User: The target is a bacterial molybdopterin cofactor biosynthesis MoaD-related C-terminal domain-containing protein.

Target sequence: MCYQSEEVHAIPLWLLREYLKDLGGTADDEHTVVGEGWTAKLIQLRPKEVGSLRVGQVKVAFSGRSEAISQLRTQFHKKTIRAGA

Starting nanobody sequence: QVQLVESGGGLVQPGGSLRLSCAASGFTFSDYTMNWVRQPPGKGLEWVSGIFPTDGFKTYADSVEGRFTIIRDNDKKMVYLQMTSLKTEDTAVYYCAREDKKYYFPFYGAIKVEGQGTQVTVSS

Backbone model:
């Protein structure tokens, strides 16, 4: 059964792509990474304004097997957590 | 201005249970991933759990998987951490933290500790 989910991150698209590759993905193109049981699509969003700052946002759309996506999202979240936390 | 207030900590015996609470204000709570982090005595911050805003997807550190449950209530702007089967190594100050949405290299998606935390002590 095909499961779909999405996340939004304030992390550059190229770096999110590298994280997904580190987790076993292969880049099909600049915006798509494919791994065992999962596909992730990276979509550059319009910057969010927070006070006087413009904060970049990237949407990551996951699709694939439910267990594969659950395991991926857990490891991906660990990648997106900065040093010092 | 962002405020996160943790409560619910205490002294428990190994195997015991506690429920931590985090009251949030000063930002659009429903837009942010929320996390629990902890600081054991004499150590740095350790990420514990996170919960995503859109689909409520939950993530856990390996050391707490199966024992802790993170819960969010967007209407009340609350995050909870239900802890069970507590171990002495869970002793720490626990902080609720919001994802940081600022880009800067090499730090992205930083977890910023805002509150004073709540002490959890697990000892016989």
């Amino acid at each position: 059964m095909c499961y779909q989910s999405e996340e939004v991150h304030a992390i550059p698209l190229w770096l999110l792509r590298e994280y997904l590759k580190d987790l076993g993905g292969t880049a099909d193109d600049e915006h798509t990474v494919v791994g065992e049981g999962w596909t992730a699509k990276l979509i550059q969003l319009r910057p969010k304004e927070v006070g006087s700052l413009r904060v970049g946002q990237v949407k990551v759309a996951f699709s694939g097997r439910s267990e594969a996506i659950s395991q991926l999202r857990t490891q991906f979240h660990k990648k997106t957590i900065r040093a010092g936390a | 201005q962002v405020q996160l207030v943790e409560s619910g900590g205490g002294l428990v015996q190994p195997g015991g249970s506690l429920r931590l609470s985090c009251a949030a204000s000063g930002f659009t709570f429903s837009d942010y991933t929320m996390n629990w982090v902890r600081q054991p005595p004499g150590k740095g911050l350790e990420w514990v759990s996170g919960i995503f805003p859109t689909d409520g997807f939950k993530t856990y550190a390996d050391s707490v998987e199966g024992r802790f449950t993170i819960i969010r209530d967007n209407d009340k702007k609350m995050v909870y951490l239900q802890m069970t089967s507590l171990k002495t190594e869970d002793t720490a100050v626990y902080y609720c933290a919001r994802e940081d949405k600022k880009y800067y290299f090499p730090f992205y998606g930083a977890i910023k500790v805002e509150g004073q935390g709540t002490q959890v002590t697990v000892s016989s």

Model: All structures and binding outcomes discussed here are computed predictions, not measurements.

User: Is F52S an upgrade for the binder?

Model: No, it is a predicted downgrade. The binder's Phe52 rests against target Glu7 and His77, and with serine there the candidate has no reliable docking position. A small hydroxyl probably cannot replace the broad surface of the ring. The starting design remains the incumbent.

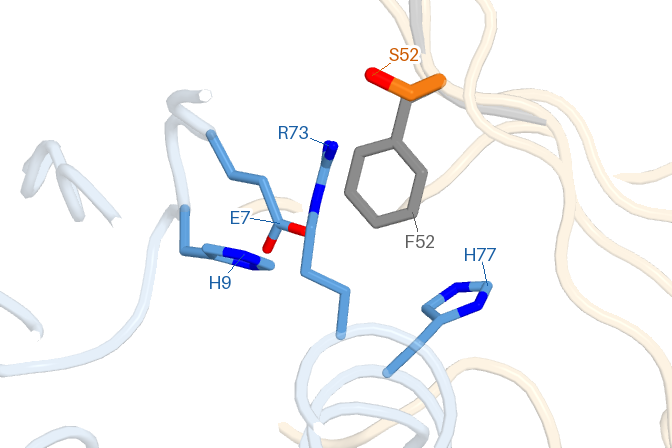
F52S laid onto the earlier pose, with the old side chain gray, the new one orange, and target Glu7, His9, Arg73 and His77 blue. Throughout, dashed lines are the polar contacts of just the one model drawn; the text follows the consensus of the predictions, so the two can differ.

User: Is Y108G predicted to strengthen or weaken binding?

Model: Neither; predicted binding stays about the same. Binder Tyr108 lies against target Ile11, Pro12 and Leu15, whereas glycine only grazes the surface. Binder Ala110 also loses contact with target Arg82, but binder Ile111 gains a backbone hydrogen bond to that arginine, which may offset the losses. The incumbent keeps its tyrosine.

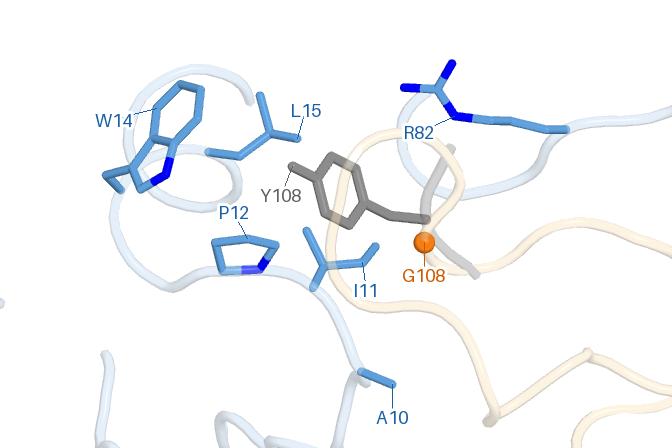
Y108G beside target Ala10, Ile11, Pro12, Trp14, Leu15 and Arg82.

User: Say whether K102A hurts or helps binding.

Model: It helps predicted binding greatly. Binder Lys102 leans on target Leu53, while the alanine sits against target Val55. Binder Glu99 gains a hydrogen bond to target His77, although binder Ala110 leaves target Arg82. A methyl group plausibly suits this nonpolar patch better than a long, charged side chain. This candidate becomes the incumbent.

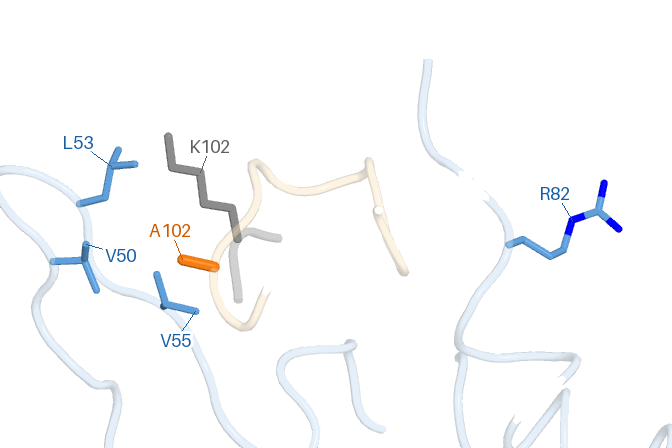
K102A with target Val50, Leu53, Val55 and Arg82.

User: Describe the change in predicted affinity resulting from G109L.

Model: Predicted affinity falls. Binder Gly109 brushes target Arg82 and Gly84, and leucine, for all its bulk, only skims target Ile81. Binder Tyr104 also loses its contact with target Leu53. The loop may need glycine's small size or backbone freedom here, and the substitution is dropped.

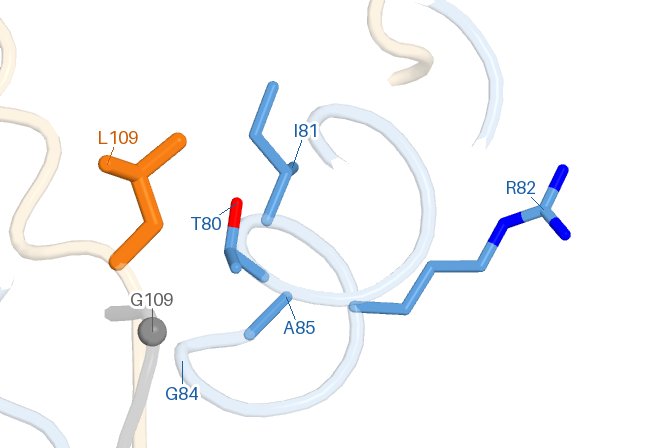
G109L near target Thr80, Ile81, Arg82, Gly84 and Ala85.

User: Is the K101G candidate expected to keep, gain or lose binding?

Model: It is expected to gain binding. Binder Lys101 holds its positive charge close to target Lys48, so glycine probably relieves a repulsion. The glycine itself hardly meets target Ala10, but binder Ala102 now forms a backbone hydrogen bond with that residue. Binder Tyr104 gives up its contact with target Leu53. The new incumbent carries K101G and K102A.

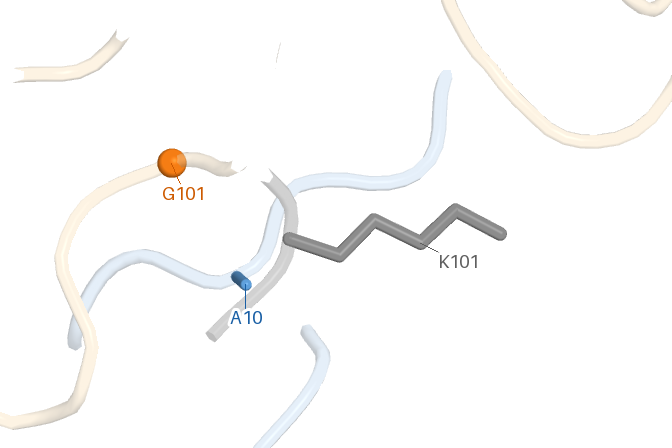
K101G near target Ala10, with the old binder laid onto the new pose.

User: Does N35Q make this binder stickier?

Model: No, it is predicted to be much less sticky. Binder Asn35 fits against target Ile81, while glutamine hydrogen-bonds to target His77 instead. The binder shifts, and its Ala102 loses the backbone bond to target Ala10. The extra methylene seems to disturb the fit by more than the new bond repays, so the incumbent stands.

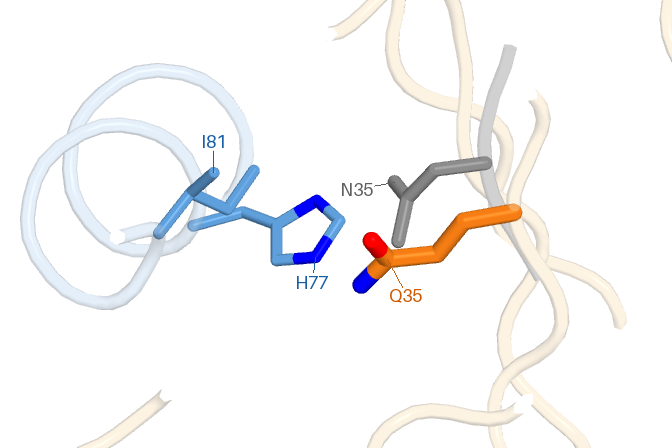
N35Q with target His77 and Ile81.

User: Is D100I an upgrade?

Model: No, more of a sidegrade in the predictions. Aspartate and isoleucine at binder position 100 both make only glancing contact with target Ala10. A hydrophobic side chain presumably gains little where it has so little to be buried against. The incumbent keeps its aspartate.

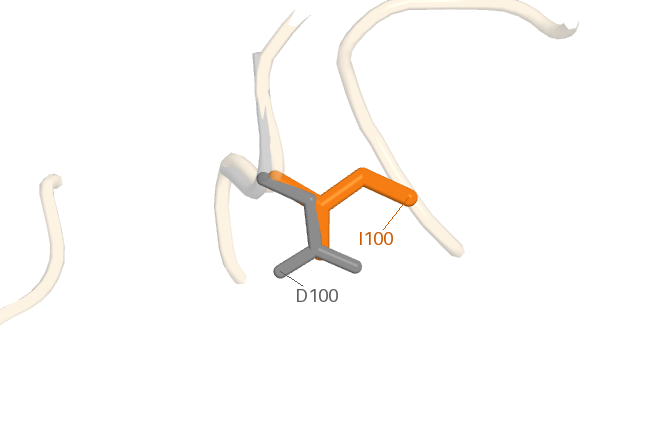
D100I, with no target residue close enough to be drawn.

User: Is G101F predicted to strengthen or weaken binding?

Model: Neither; predicted binding is roughly level. Where the binder's glycine only grazes target Ala10, phenylalanine settles against target Ala10, Lys48, Val50 and Val55, and the pose moves. The added contact brings no net benefit, which suggests that being rid of the positive charge matters more here than size. Glycine stays.

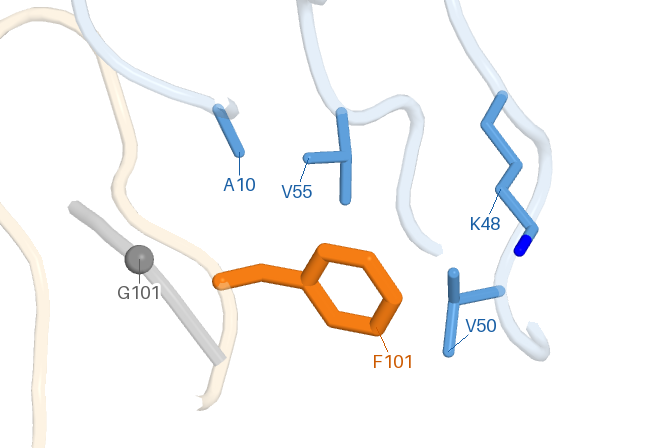
G101F among target Ala10, Lys48, Val50 and Val55.

User: Say whether D100N hurts or helps binding.

Model: It hurts predicted binding. The asparagine loses the faint contact with target Ala10, and the binder repositions. Its Ala102 loses the backbone bond to target Ala10 and its Ala110 leaves target Ile81, while its Tyr108 picks up target Pro12 and Leu15. Loss of charge alone is an unlikely cause, since isoleucine is tolerated, and the contacts do not explain why asparagine differs. The incumbent is unchanged.

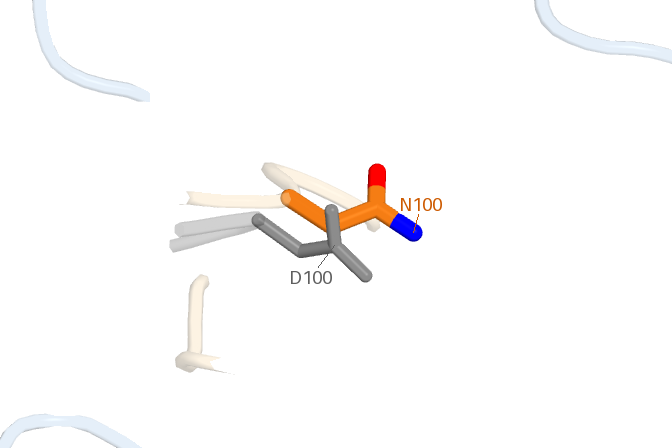
D100N, with no target residue within drawing range.

User: Describe the change in predicted affinity from T54E together with F105Y.

Model: Predicted affinity falls sharply. Binder position 54 goes from no lasting contact to brushing target Val8, and binder position 105 loses its light touch on target Gly84. Binder Ala110 comes off target Ile81 as binder Tyr108 gains target Pro12 and Leu15. These modest changes do not explain so large a fall, and neither substitution can be singled out. Both are dropped.

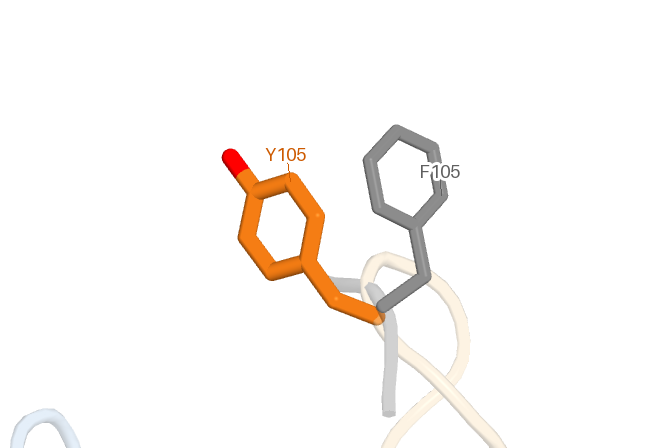
F105Y, with no target residue near enough to appear.

User: Is the T59Q candidate expected to keep, gain or lose binding?

Model: It is expected to lose a great deal. Binder Thr59 nestles against target Thr74 and His77 and hydrogen-bonds to the histidine. With glutamine, no dependable arrangement of the complex emerges. Glutamine can also form hydrogen bonds, but its longer reach probably misplaces the polar group against this helix. Threonine stays.

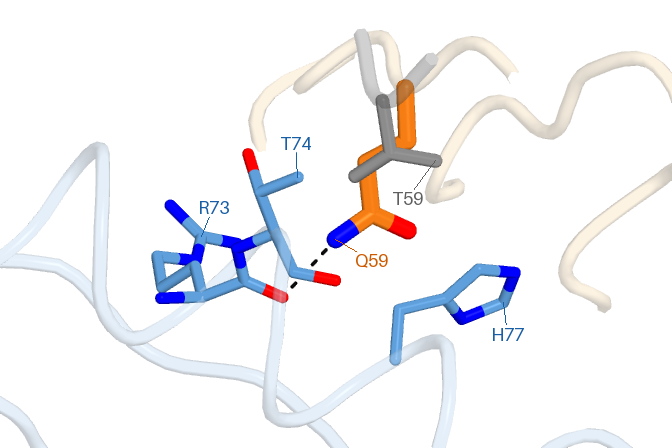
T59Q beside target Arg73, Thr74 and His77.

User: Do F107P and I111L together make this binder stickier?

Model: Yes, it is modelled as stickier. Binder position 107 trades a faint contact with target Gly84 for one with target Arg82, and binder Leu111 rests on target Ile81 as the isoleucine does. Binder Ala102 loses its backbone bond to target Ala10, so that bond appears dispensable. Proline may stiffen the loop, or leucine may fit more comfortably, but their effects cannot be separated. Both join the incumbent.

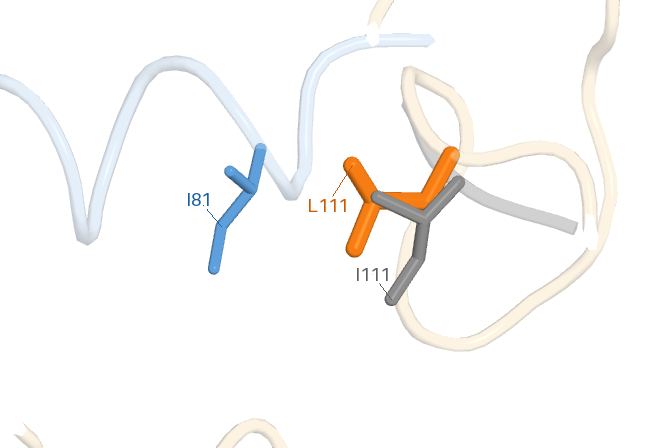
I111L next to target Ile81.

User: Is Y108G combined with K112D an upgrade?

Model: No, it is a large predicted downgrade. In this incumbent, binder Tyr108 lies against target Ile81 and Arg82, and glycine keeps neither contact. Binder position 112 makes no stable contact as lysine or aspartate. Y108G alone is neutral in the starting design, but the ring has different partners there and may matter more now. The charge reversal could also contribute. Neither is carried forward.

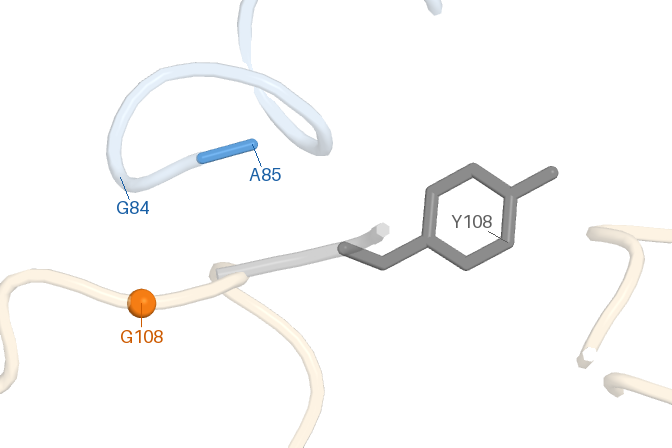
Y108G near target Gly84 and Ala85, with the old binder laid onto the new pose.

User: Is G50Q predicted to strengthen or weaken binding?

Model: It is predicted to weaken it severely. Binder Gly50 just reaches target His77, and the glutamine candidate cannot be placed on the target with any certainty. Binder Phe52, Thr59 and Glu99 already surround that histidine, so there is probably no room for another side chain. The incumbent holds.

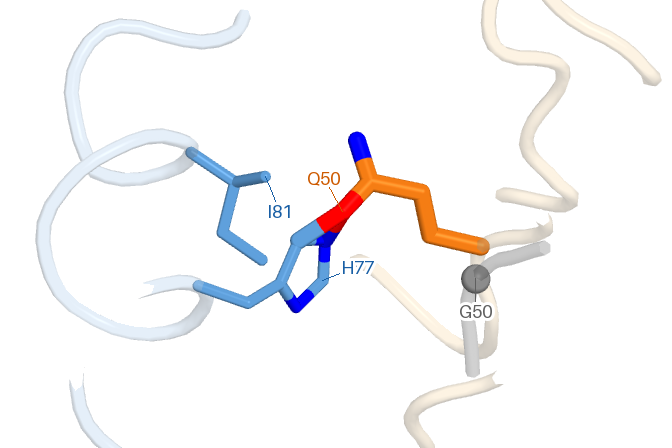
G50Q with target His77 and Ile81.

User: Say whether Y108R hurts or helps binding.

Model: It hurts predicted binding badly. Binder Tyr108 covers target Ile81 and Arg82, whereas the arginine candidate finds no convincing pose. Replacing an aromatic ring with a positive charge beside the target's own arginine plausibly costs packing and adds repulsion. Tyrosine is retained.

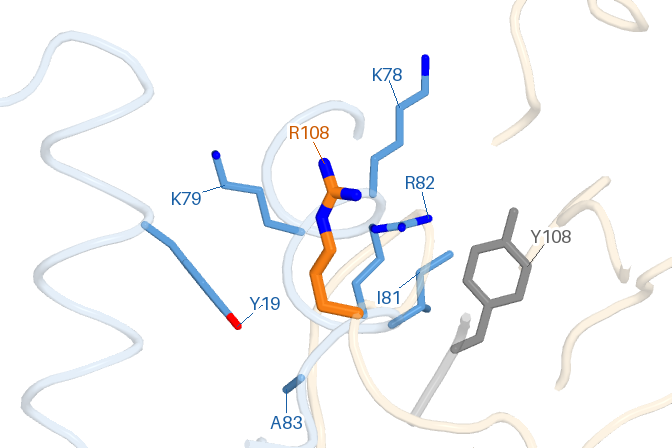
Y108R laid onto the earlier pose, with target Tyr19, Lys78, Lys79, Ile81, Arg82 and Ala83.

User: Describe the change in predicted affinity from F52N plus E99H.

Model: Predicted affinity falls steeply. Binder Phe52 contacts target Glu7 and His77, and binder Glu99 hydrogen-bonds to the same histidine. With both replaced, the binder's placement becomes uncertain. Losing the ring would fit the F52S result, but this candidate cannot show how much each substitution costs. Both are discarded.

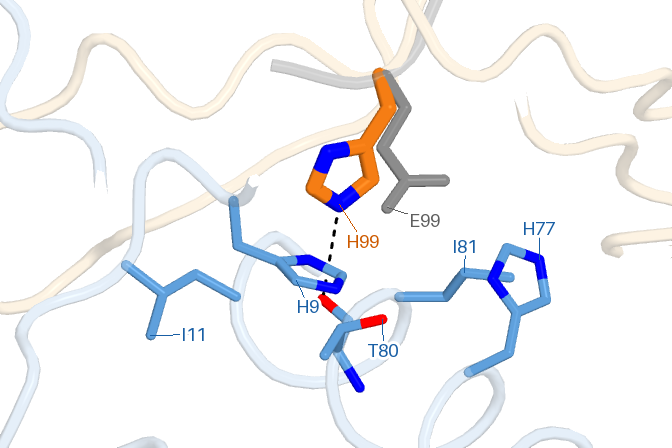
E99H among target His9, Ile11, His77, Thr80 and Ile81.

User: Is the G109F candidate expected to keep, gain or lose binding?

Model: It is expected to lose binding. Binder Gly109 now forms a backbone hydrogen bond with target Ile81, which phenylalanine exchanges for packing against target Arg82. Binder Tyr103 gains a backbone bond to target Ala10 and contact with target Pro12, apparently too little to compensate. As with G109L, bulk here seems to disturb the loop's fit. The incumbent keeps glycine.

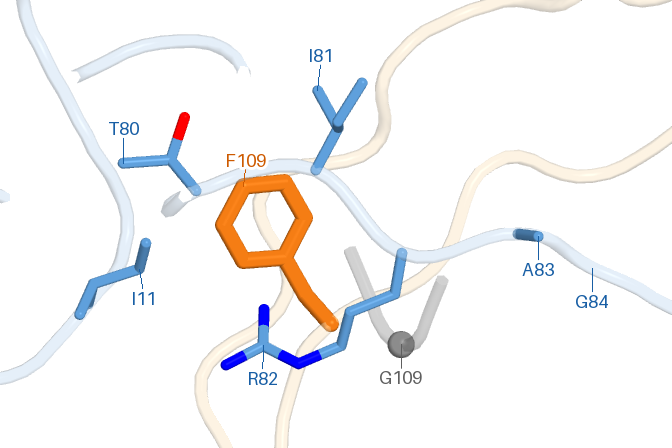
G109F with target Ile11, Thr80, Ile81, Arg82, Ala83 and Gly84.

User: Which design comes out best overall?

Model: The incumbent carrying K101G, K102A, F107P and I111L. Its predicted binding is far better than the starting design's, and its interface is modelled with confidence.

Its sequence: QVQLVESGGGLVQPGGSLRLSCAASGFTFSDYTMNWVRQPPGKGLEWVSGIFPTDGFKTYADSVEGRFTIIRDNDKKMVYLQMTSLKTEDTAVYYCAREDGAYYFPPYGALKVEGQGTQVTVSS

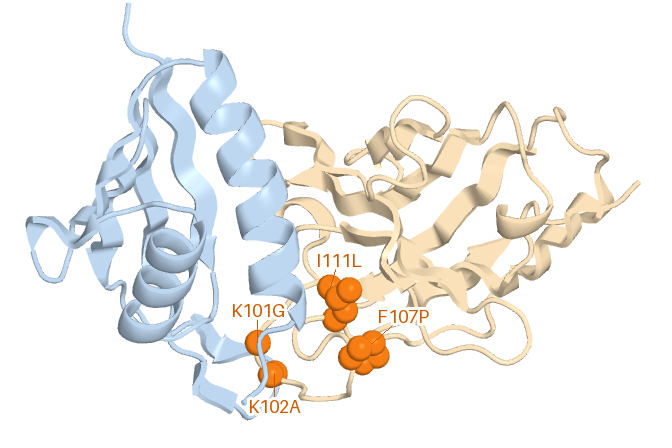
The whole final complex, with the target pale blue, the binder pale orange and the side chains that differ from the start as orange spheres.

User: What does this target want from a binder?

Model: The predictions favor a close fit along the target's helical stretch from Ser70 to Arg82, centered on His77 and Ile81. Around target His77, they favor an aromatic ring at binder position 52, a short hydrogen-bonding threonine at 59 and glycine at 50, with binder Glu99 supplying another hydrogen bond. Target Ile81 takes nonpolar contact from binder Trp47, Tyr108, Ala110 and Leu111, plus backbone bonds from binder Gly109 and Ala110. Binder Asp55 and Asp62 form salt bridges with target Arg73 and Lys78, and binder Phe57 rests on target Ser70 and Arg73, though no candidate tests those binder positions.

In the binder's long loop, the predictions favor an uncharged residue at 101, a small nonpolar one at 102, and Pro107 with Leu111 as a pair. They disfavor longer side chains at binder positions 35, 50 and 59, bulk at 109, asparagine at 100, lysine at 101 or 102, and arginine at 108. Above all, they favor preserving the fit around target His77 and Ile81 over adding contacts at its expense.